Student: A tyrosine on a helix, with a glutamate to either side, marks this site on a DUF5615 domain-containing protein from Halobacteria. The binder is a nanobody.

Target: MRVLADEHIPPAYVSALRGEGHDIVTVGDEIALGAEDTTLLAYARETDRVILSEDTDFRGADPERKVGDHPGVLACDTAATPGEIATAVRRIEAFADGLMGTVFFVPGNWL

Starting binder: QVQLVESGGGLVQPGRSLRLSCAASGYIIEYYTMAWYRQAPGKQRELVASINFRGSPEYADSVKGRFTISRDNGKNTVYLQMNSLKPEDTAVYYCNVRHGRYWGQGTQVTVSS

In silico complex, binder last:
């Protein structure tokens, strides 16, 4: 899976996902820290990357993040273990019917 | 919605110089790593140069020392200064965000006698 991880994602999550062969770009590597959400969304669209972000950003979320103008969002519970995150993402990749315009809570019900 | 327009290509003799421009609209390049790519007939598109949001450039070995990437965030524009051009530099040149999947028309550079 091709992923853009925001700056709040624990490094251990990025490492676990890379260990499973996912292609992860992090904010701070390809995009300046402090970029607005619209800038992150534009980059995600231009690079065909699913956004990896904290789940709290989506529980009362900005309509742009909720509606189908993004390649997909993985909204992480950062209390989860890296293994739980990696398992859930693997199952979403295998079993979801596309990610376009959809927010998945991770691990959510994917364990 | 995002648009990148390349310009400045042309037909030149070996050893001459060209300056390519990439004007962006629909987003602010200041926050991105921007790149120039090229594609010769029958070949895959290849990275030529990139410049990160801090202004640090990287170059393909084949162009290092001859090409210079730069950015003007105030004009929302990226440049490629191409010096000492060779026939093997003949290609369509594209700009994009680094790892971008959507391409404009590009600008043709032809280096021949």
């Amino acid at each position: 899976m091709r992923v853009l991880a925001d700056e709040h994602i624990p490094p251990a999550y990025v490492s676990a996902l890379r260990g499973e062969g996912h292609d992860i770009v992090t904010v701070g590597d390809e995009i300046a820290l402090g970029a607005e959400d619209t800038t992150l969304l534009a980059y995600a669209r231009e690079t065909d990357r699913v956004i990896l972000s904290e789940d709290t950003d989506f529980r009362g979320a900005d309509p742009e993040r909720k509606v189908g103008d993004h390649p997909g969002v993985l909204a992480c519970d950062t209390a989860a273990t890296p293994g739980e995150i990696a398992t859930a993402v693997r199952r979403i990749e295998a079993f979801a019917d596309g990610l376009m315009g959809t927010v998945f809570f991770v691990p959510g019900n994917w364990l | 919605q995002v648009q990148l327009v390349e310009s400045g290509g042309g037909l030149v003799q070996p050893g001459r110089s060209l300056r390519l421009s990439c004007a962006a609209s629909g987003y602010i390049i200041e926050y991105y790593t921007m790149a120039w790519y090229r594609q010769a007939p029958g070949k895959q598109r290849e990275l030529v140069a990139s410049i990160n949001f801090r202004g640090s450039p990287e170059y393909a070995d084949s162009v290092k020392g001859r090409f210079t990437i730069s950015r003007d965030n105030g004009k929302n524009t990226v440049y490629l200064q191409m010096n000492s051009l060779k026939p093997e530099d003949t290609a369509v040149y594209y700009c994009n965000v680094r790892h971008g999947r959507y391409w404009g028309q590009g600008t043709q550079v032809t280096v021949s006698s």

How do they meet?

Tutor: Structures and effects here are all computed, not measured, with each effect drawn from comparing predicted interfaces. Numbering is sequential, not an antibody scheme. That tyrosine is target Y43, touched by binder Y32 in the CDR1 loop and V97 in CDR3. CDR1 and CDR2 cover the target loop around E30 to A35, while CDR3 also reaches target E46.

Student: Does V97W reduce the binder's hold on the target?

Tutor: Yes, the predicted hold is reduced. Valine rests against target Y43, and with tryptophan no reliable pose emerges, perhaps because the large ring lacks room. The starting design remains our baseline, the best so far, on which each new design is built.

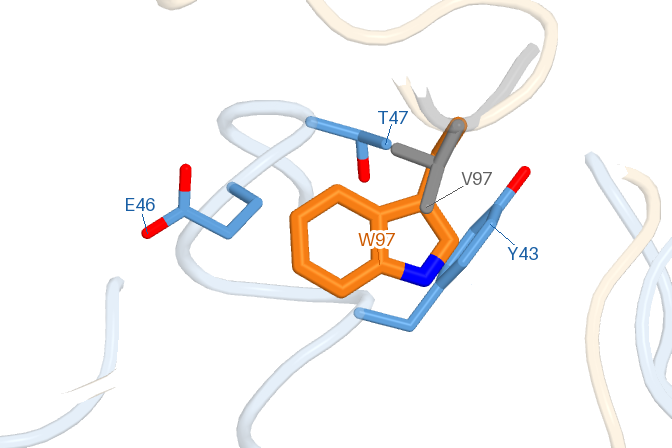
V97W beside target Y43, E46 and T47, with the old side chain gray, the new one orange and target residues blue. These views use one predicted model apiece and draw its polar contacts as dashes; a bond that most other predictions lack is treated as absent in the text.

Student: Would you expect Y31V to help engagement?

Tutor: No, it is predicted to hinder it. Binder Y31, in CDR1, lies against target A32, A35 and T39 and shares a backbone hydrogen bond with A32. The valine design has no dependable placement; a short, branched side chain may cover that surface poorly.

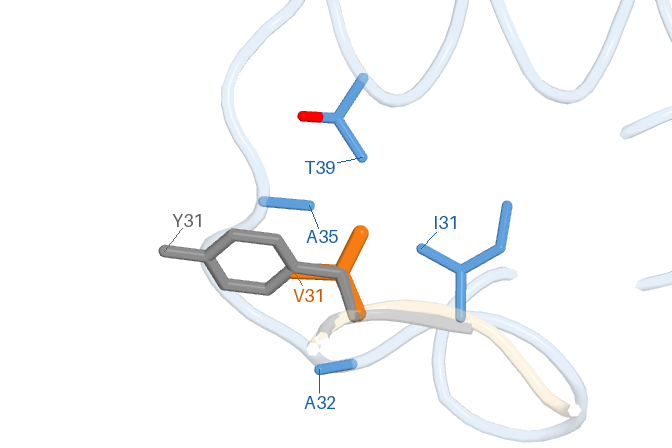
Y31V laid onto the baseline pose, near target A32, A35 and T39.

Student: With Y31S, F53L and V97A together, would binding suffer?

Tutor: Yes, predicted binding suffers. Binder F53, in CDR2, covers target G28, E30, I31 and A32. All three substitutions shrink contacting side chains, which may cost packing, but the pose is uncertain and none can be blamed individually.

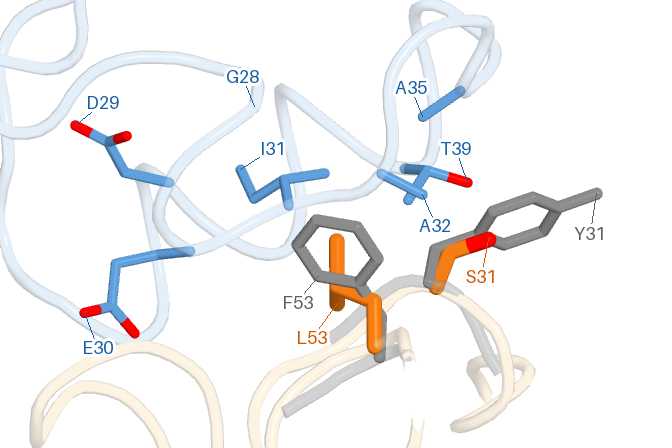
F53L and Y31S laid onto the baseline pose, near target E30, I31, A32 and A35.

Student: What is your verdict on Y102N: help, hindrance or neither?

Tutor: Neither, by prediction. At this CDR3 position asparagine touches target E46, as tyrosine does. Binder R101 gains a salt bridge to target D48, while binder T33 loses a hydrogen bond to the target E30 backbone. These may offset each other, and the baseline stays.

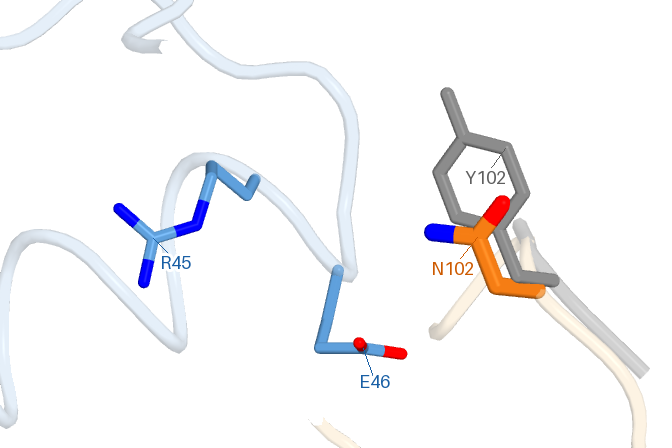
Y102N beside target R45 and E46.

Student: Do Y31D, F53Y and R101L loosen the hold?

Tutor: Yes, the modelled hold is weaker, with no trustworthy pose. Leucine removes the positive charge of CDR3's R101 from near target R2, which sounds useful. However, aspartate replaces a packing ring with a negative charge facing an acidic site, and that could outweigh any relief.

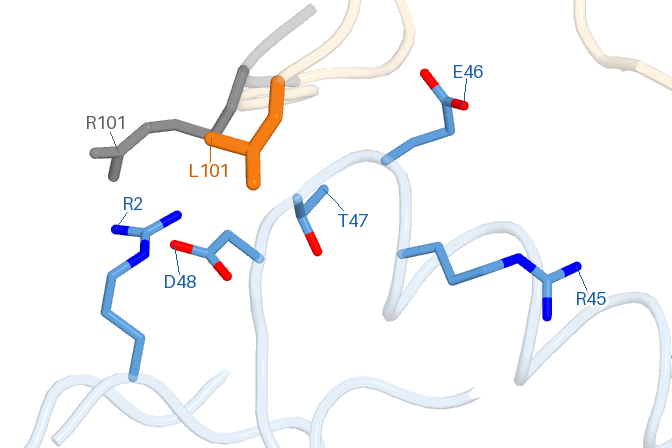
R101L laid onto the baseline pose, near target R2, E46, T47 and D48.

Student: Should F53T, V97P and Y102A help engagement?

Tutor: No, they are expected to hinder it. The original side chains touch the target's E30 loop, Y43 and E46, respectively. The new arrangement is unresolved, but losing two rings and constraining the backbone with proline could disturb all three patches.

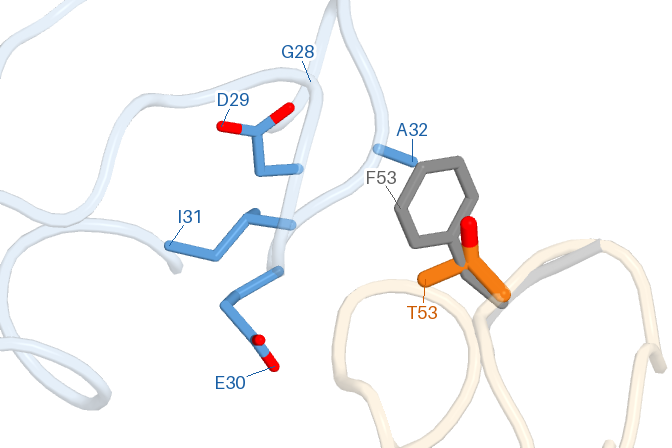
F53T laid onto the baseline pose, near target G28, E30, I31 and A32.

Student: If Y32L and T33P were made, would binding suffer?

Tutor: No, predicted binding improves greatly, and this becomes the baseline. Leucine gives up tyrosine's hydrogen bond to the target T39 backbone, but still touches T39 and Y43 and adds I31. Proline trades threonine's two hydrogen bonds to target E30 for packing against it.

Nearby, binder Y27 reaches target A42, binder I28 gains a backbone hydrogen bond to target T39, and binder Y31 exchanges target T39 for G34. Binder F53 loses target G28, and binder R98 its salt bridge to target E30. I infer that a snugger nonpolar fit of CDR1 outweighs the lost polar bonds, though neither substitution can be credited alone.

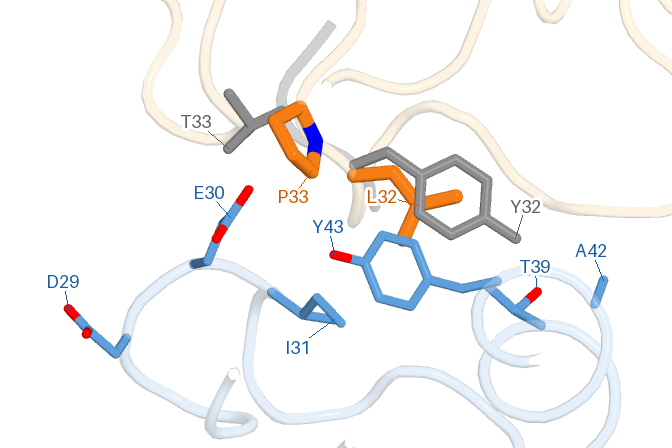
Y32L and T33P beside target E30, I31, T39 and Y43.

Student: Are I28A, G100S and R101M a help, a hindrance or neither?

Tutor: A predicted help, and all three enter the baseline. In CDR1, A28 keeps the backbone bond to target T39. In CDR3, glycine only grazes the target, whereas S100 hydrogen-bonds to E46 and its backbone. Binder N96 also bonds to E46, while framework V2 loses touch with it.

Binder M101 keeps arginine's backbone bond to target E46 and its packing on T47 and D48. It gives up the baseline's salt bridge to D48, but ends the like-charge pairing with target R2. Which change matters is unclear from this design.

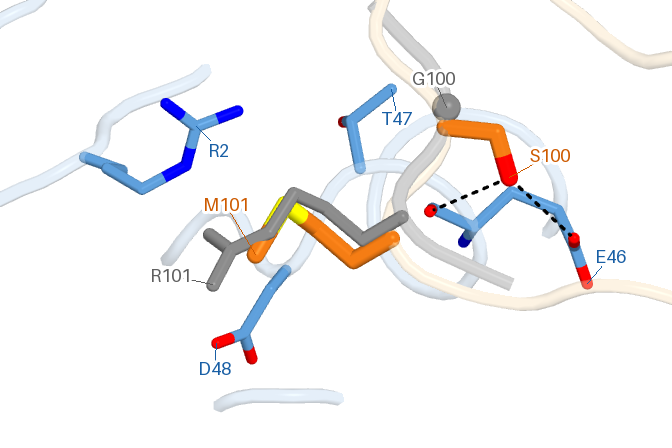
R101M and G100S beside target R2, E46, T47 and D48.

Student: Do A28N and N96H reduce the hold?

Tutor: Yes, the predicted hold falls sharply, leaving no credible pose. Histidine may be unable to reproduce binder N96's bond to target E46, or asparagine at 28 may upset the backbone's approach to target T39.

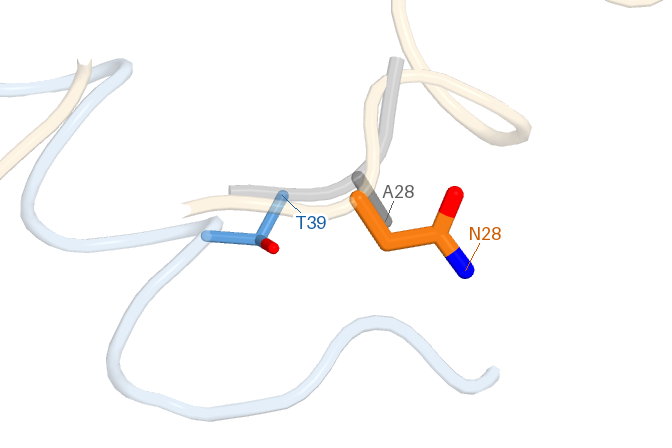
A28N laid onto the baseline pose, near target T39.

Student: Would you expect Y31H, L32Y and V97P to help?

Tutor: No, they should hinder engagement severely, and the predicted placement is unreliable. They replace the ring lying along target A32 to A35 and two nonpolar side chains on target Y43, so several neighbouring contacts may fail together.

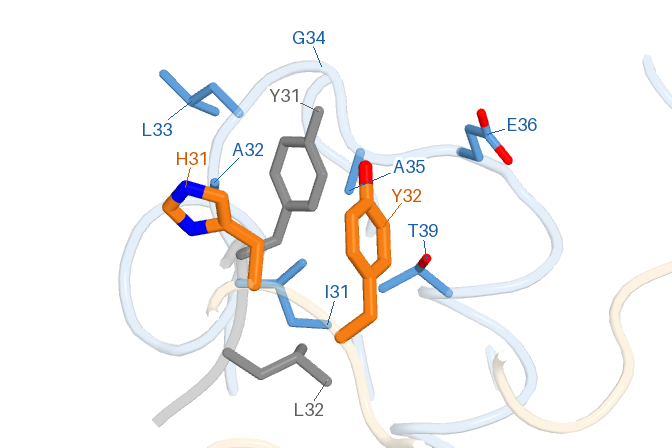
Y31H and L32Y beside target I31 to A35 and T39.

Student: Would binding suffer with Y31V and Y102W?

Tutor: Yes, modelled binding suffers badly, without a settled pose. Valine at 31 is already unfavorable alone in the starting design. Tryptophan might also crowd target R45 and E46, which binder Y102 touches, but its share is unknown.

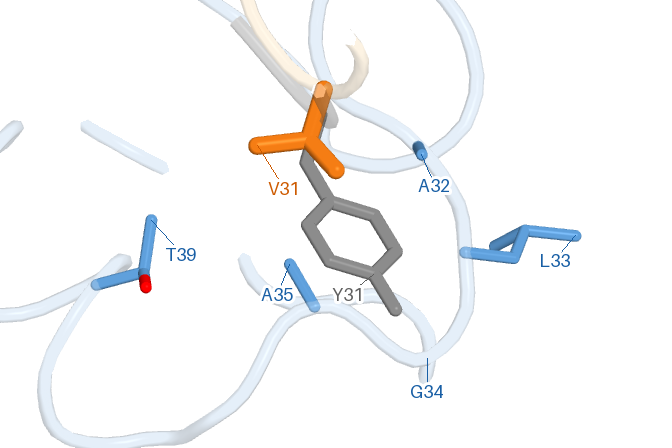
Y31V beside target A32, L33, G34 and A35.

Student: What is your verdict on A28Y and Y31H?

Tutor: A large predicted hindrance. Binder Y28 loses alanine's backbone bond to target T39 and only brushes E36 and T39. Binder H31 keeps the backbone bond to target A32 and most of the packing, but misses L33. Bulk at 28 and shorter reach at 31 may both loosen CDR1.

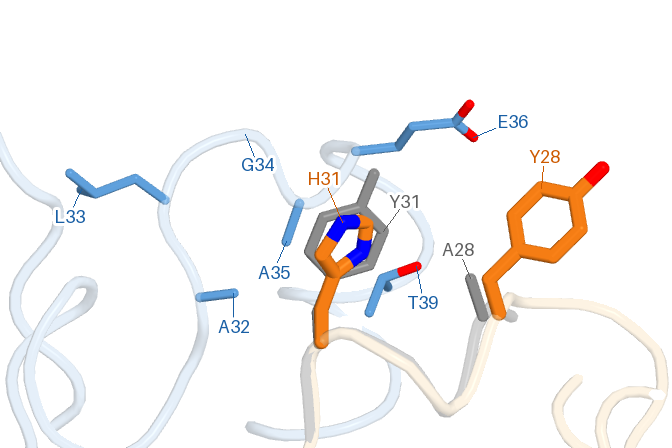
Y31H and A28Y beside target A32, L33, E36 and T39.

Student: Do P33I, S100R and Y102W weaken the hold?

Tutor: Yes, the computed hold is far weaker. Isoleucine removes proline's rigidity beside target E30, while arginine and tryptophan add bulk near target E46, where serine makes its hydrogen bonds. Crowding is plausible, but there is no firm pose to confirm it.

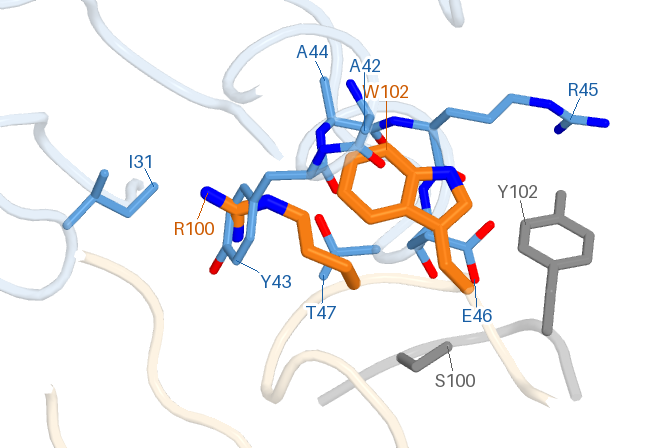
S100R and Y102W laid onto the baseline pose, near target Y43, R45, E46 and T47.

Student: Should S100G help engagement?

Tutor: Yes, it is predicted to help, and glycine returns to the baseline. It merely skims target E46 and T47, and the bonds from binder S100 and N96 to E46 disappear. Meanwhile, binder V2 shifts from target A42 to E46, and binder H99 gains a backbone hydrogen bond to target R2. Glycine's flexibility may let CDR3 settle better. This suggests that the earlier gain comes from I28A, R101M or both.

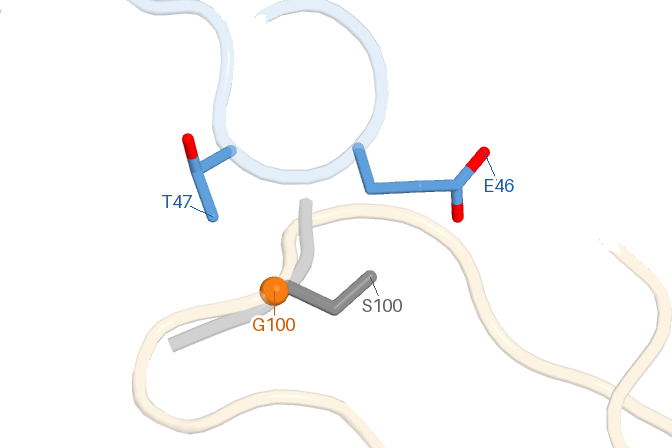
S100G beside target E46 and T47.

Student: If Y31K were made, would binding suffer?

Tutor: Yes, predicted binding suffers. Lysine keeps the backbone bond to target A32 and touches A32 and A35, but loses L33 and G34. Binder P33 gains contact with target Y43, yet the new V2 and H99 contacts vanish. A slender, charged chain seems a poor substitute for a broad ring.

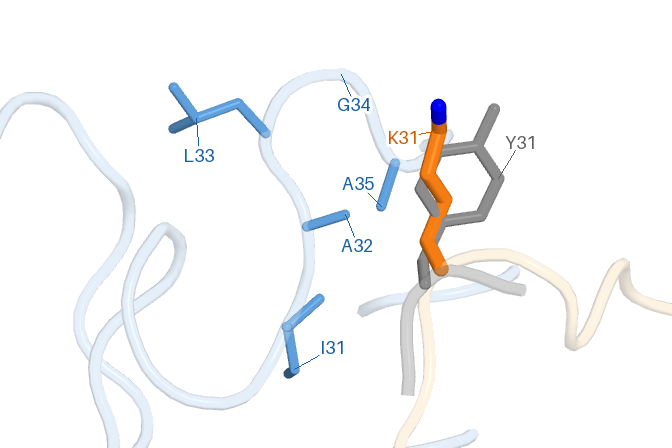
Y31K beside target A32, L33, G34 and A35.

Student: How do you judge F53I, G100T and Y102L?

Tutor: A major hindrance in the prediction, with the placement left in doubt. The binder loses its ring on target E30 to A32, its flexible glycine, and the tyrosine that now touches target E46 and hydrogen-bonds to D48. Any of these could contribute.

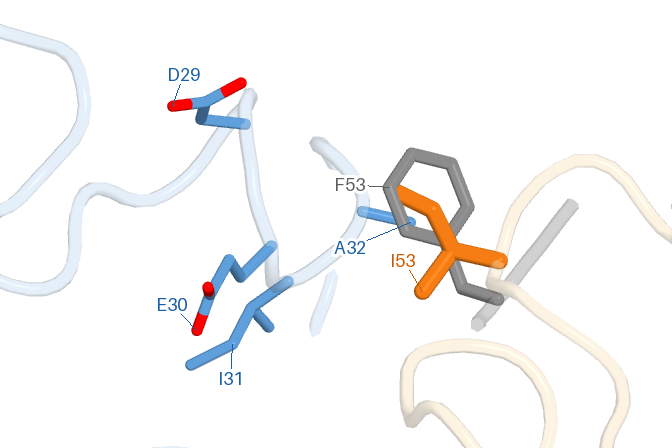
F53I beside target E30, I31 and A32.

Student: Does F53Y reduce the hold?

Tutor: No, the predicted hold is about the same. Both rings lie against target E30, I31 and A32, so the added hydroxyl appears tolerated without offering much. The baseline keeps phenylalanine.

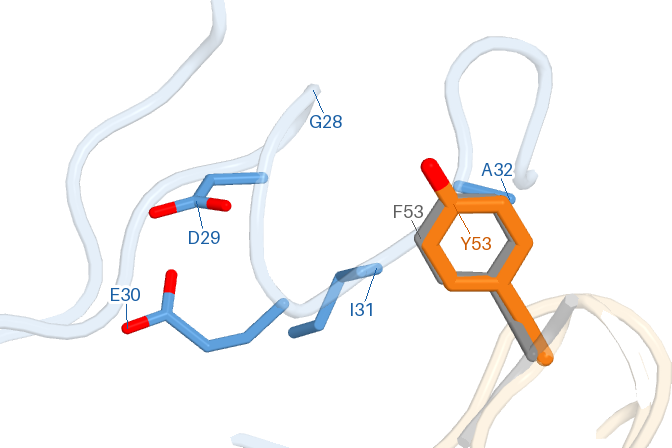
F53Y beside target E30, I31 and A32.

Student: Which design is best overall?

Tutor: The one carrying I28A, Y32L, T33P and R101M. It is predicted to bind far better than the start, with a confidently modelled interface.

Its sequence: QVQLVESGGGLVQPGRSLRLSCAASGYAIEYLPMAWYRQAPGKQRELVASINFRGSPEYADSVKGRFTISRDNGKNTVYLQMNSLKPEDTAVYYCNVRHGMYWGQGTQVTVSS

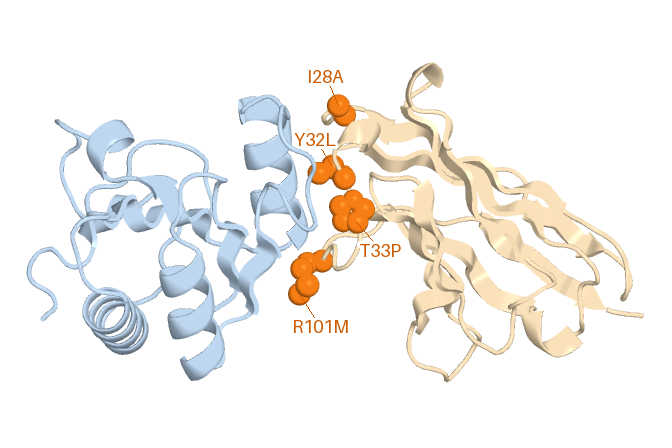
The final complex, with the target pale blue, the binder pale orange and side chains that differ from the start as orange spheres.

Student: What does this target want from a binder?

Tutor: The predictions favor compact nonpolar side chains around target Y43: binder V97, and L32, paired with P33, which also reaches target I31 and T39. Along the target loop from E30 to A35 they favor broad rings, with tyrosine at binder 31 and phenylalanine or tyrosine at 53.

Backbone hydrogen bonds join binder 28, 31 and 101 to target T39, A32 and E46, respectively. The favored design has a small alanine at 28 and an uncharged methionine at 101, though their separate effects are unknown. Glycine is preferred at 100, even over a serine that adds hydrogen bonds. Binder Y102 meets target E46 and D48, although asparagine does about as well in the starting design.

The predictions argue against valine or lysine at 31 and tryptophan at 97. Bulk at 28 or 100 and proline at 97 also look risky, but that evidence comes only from combined substitutions.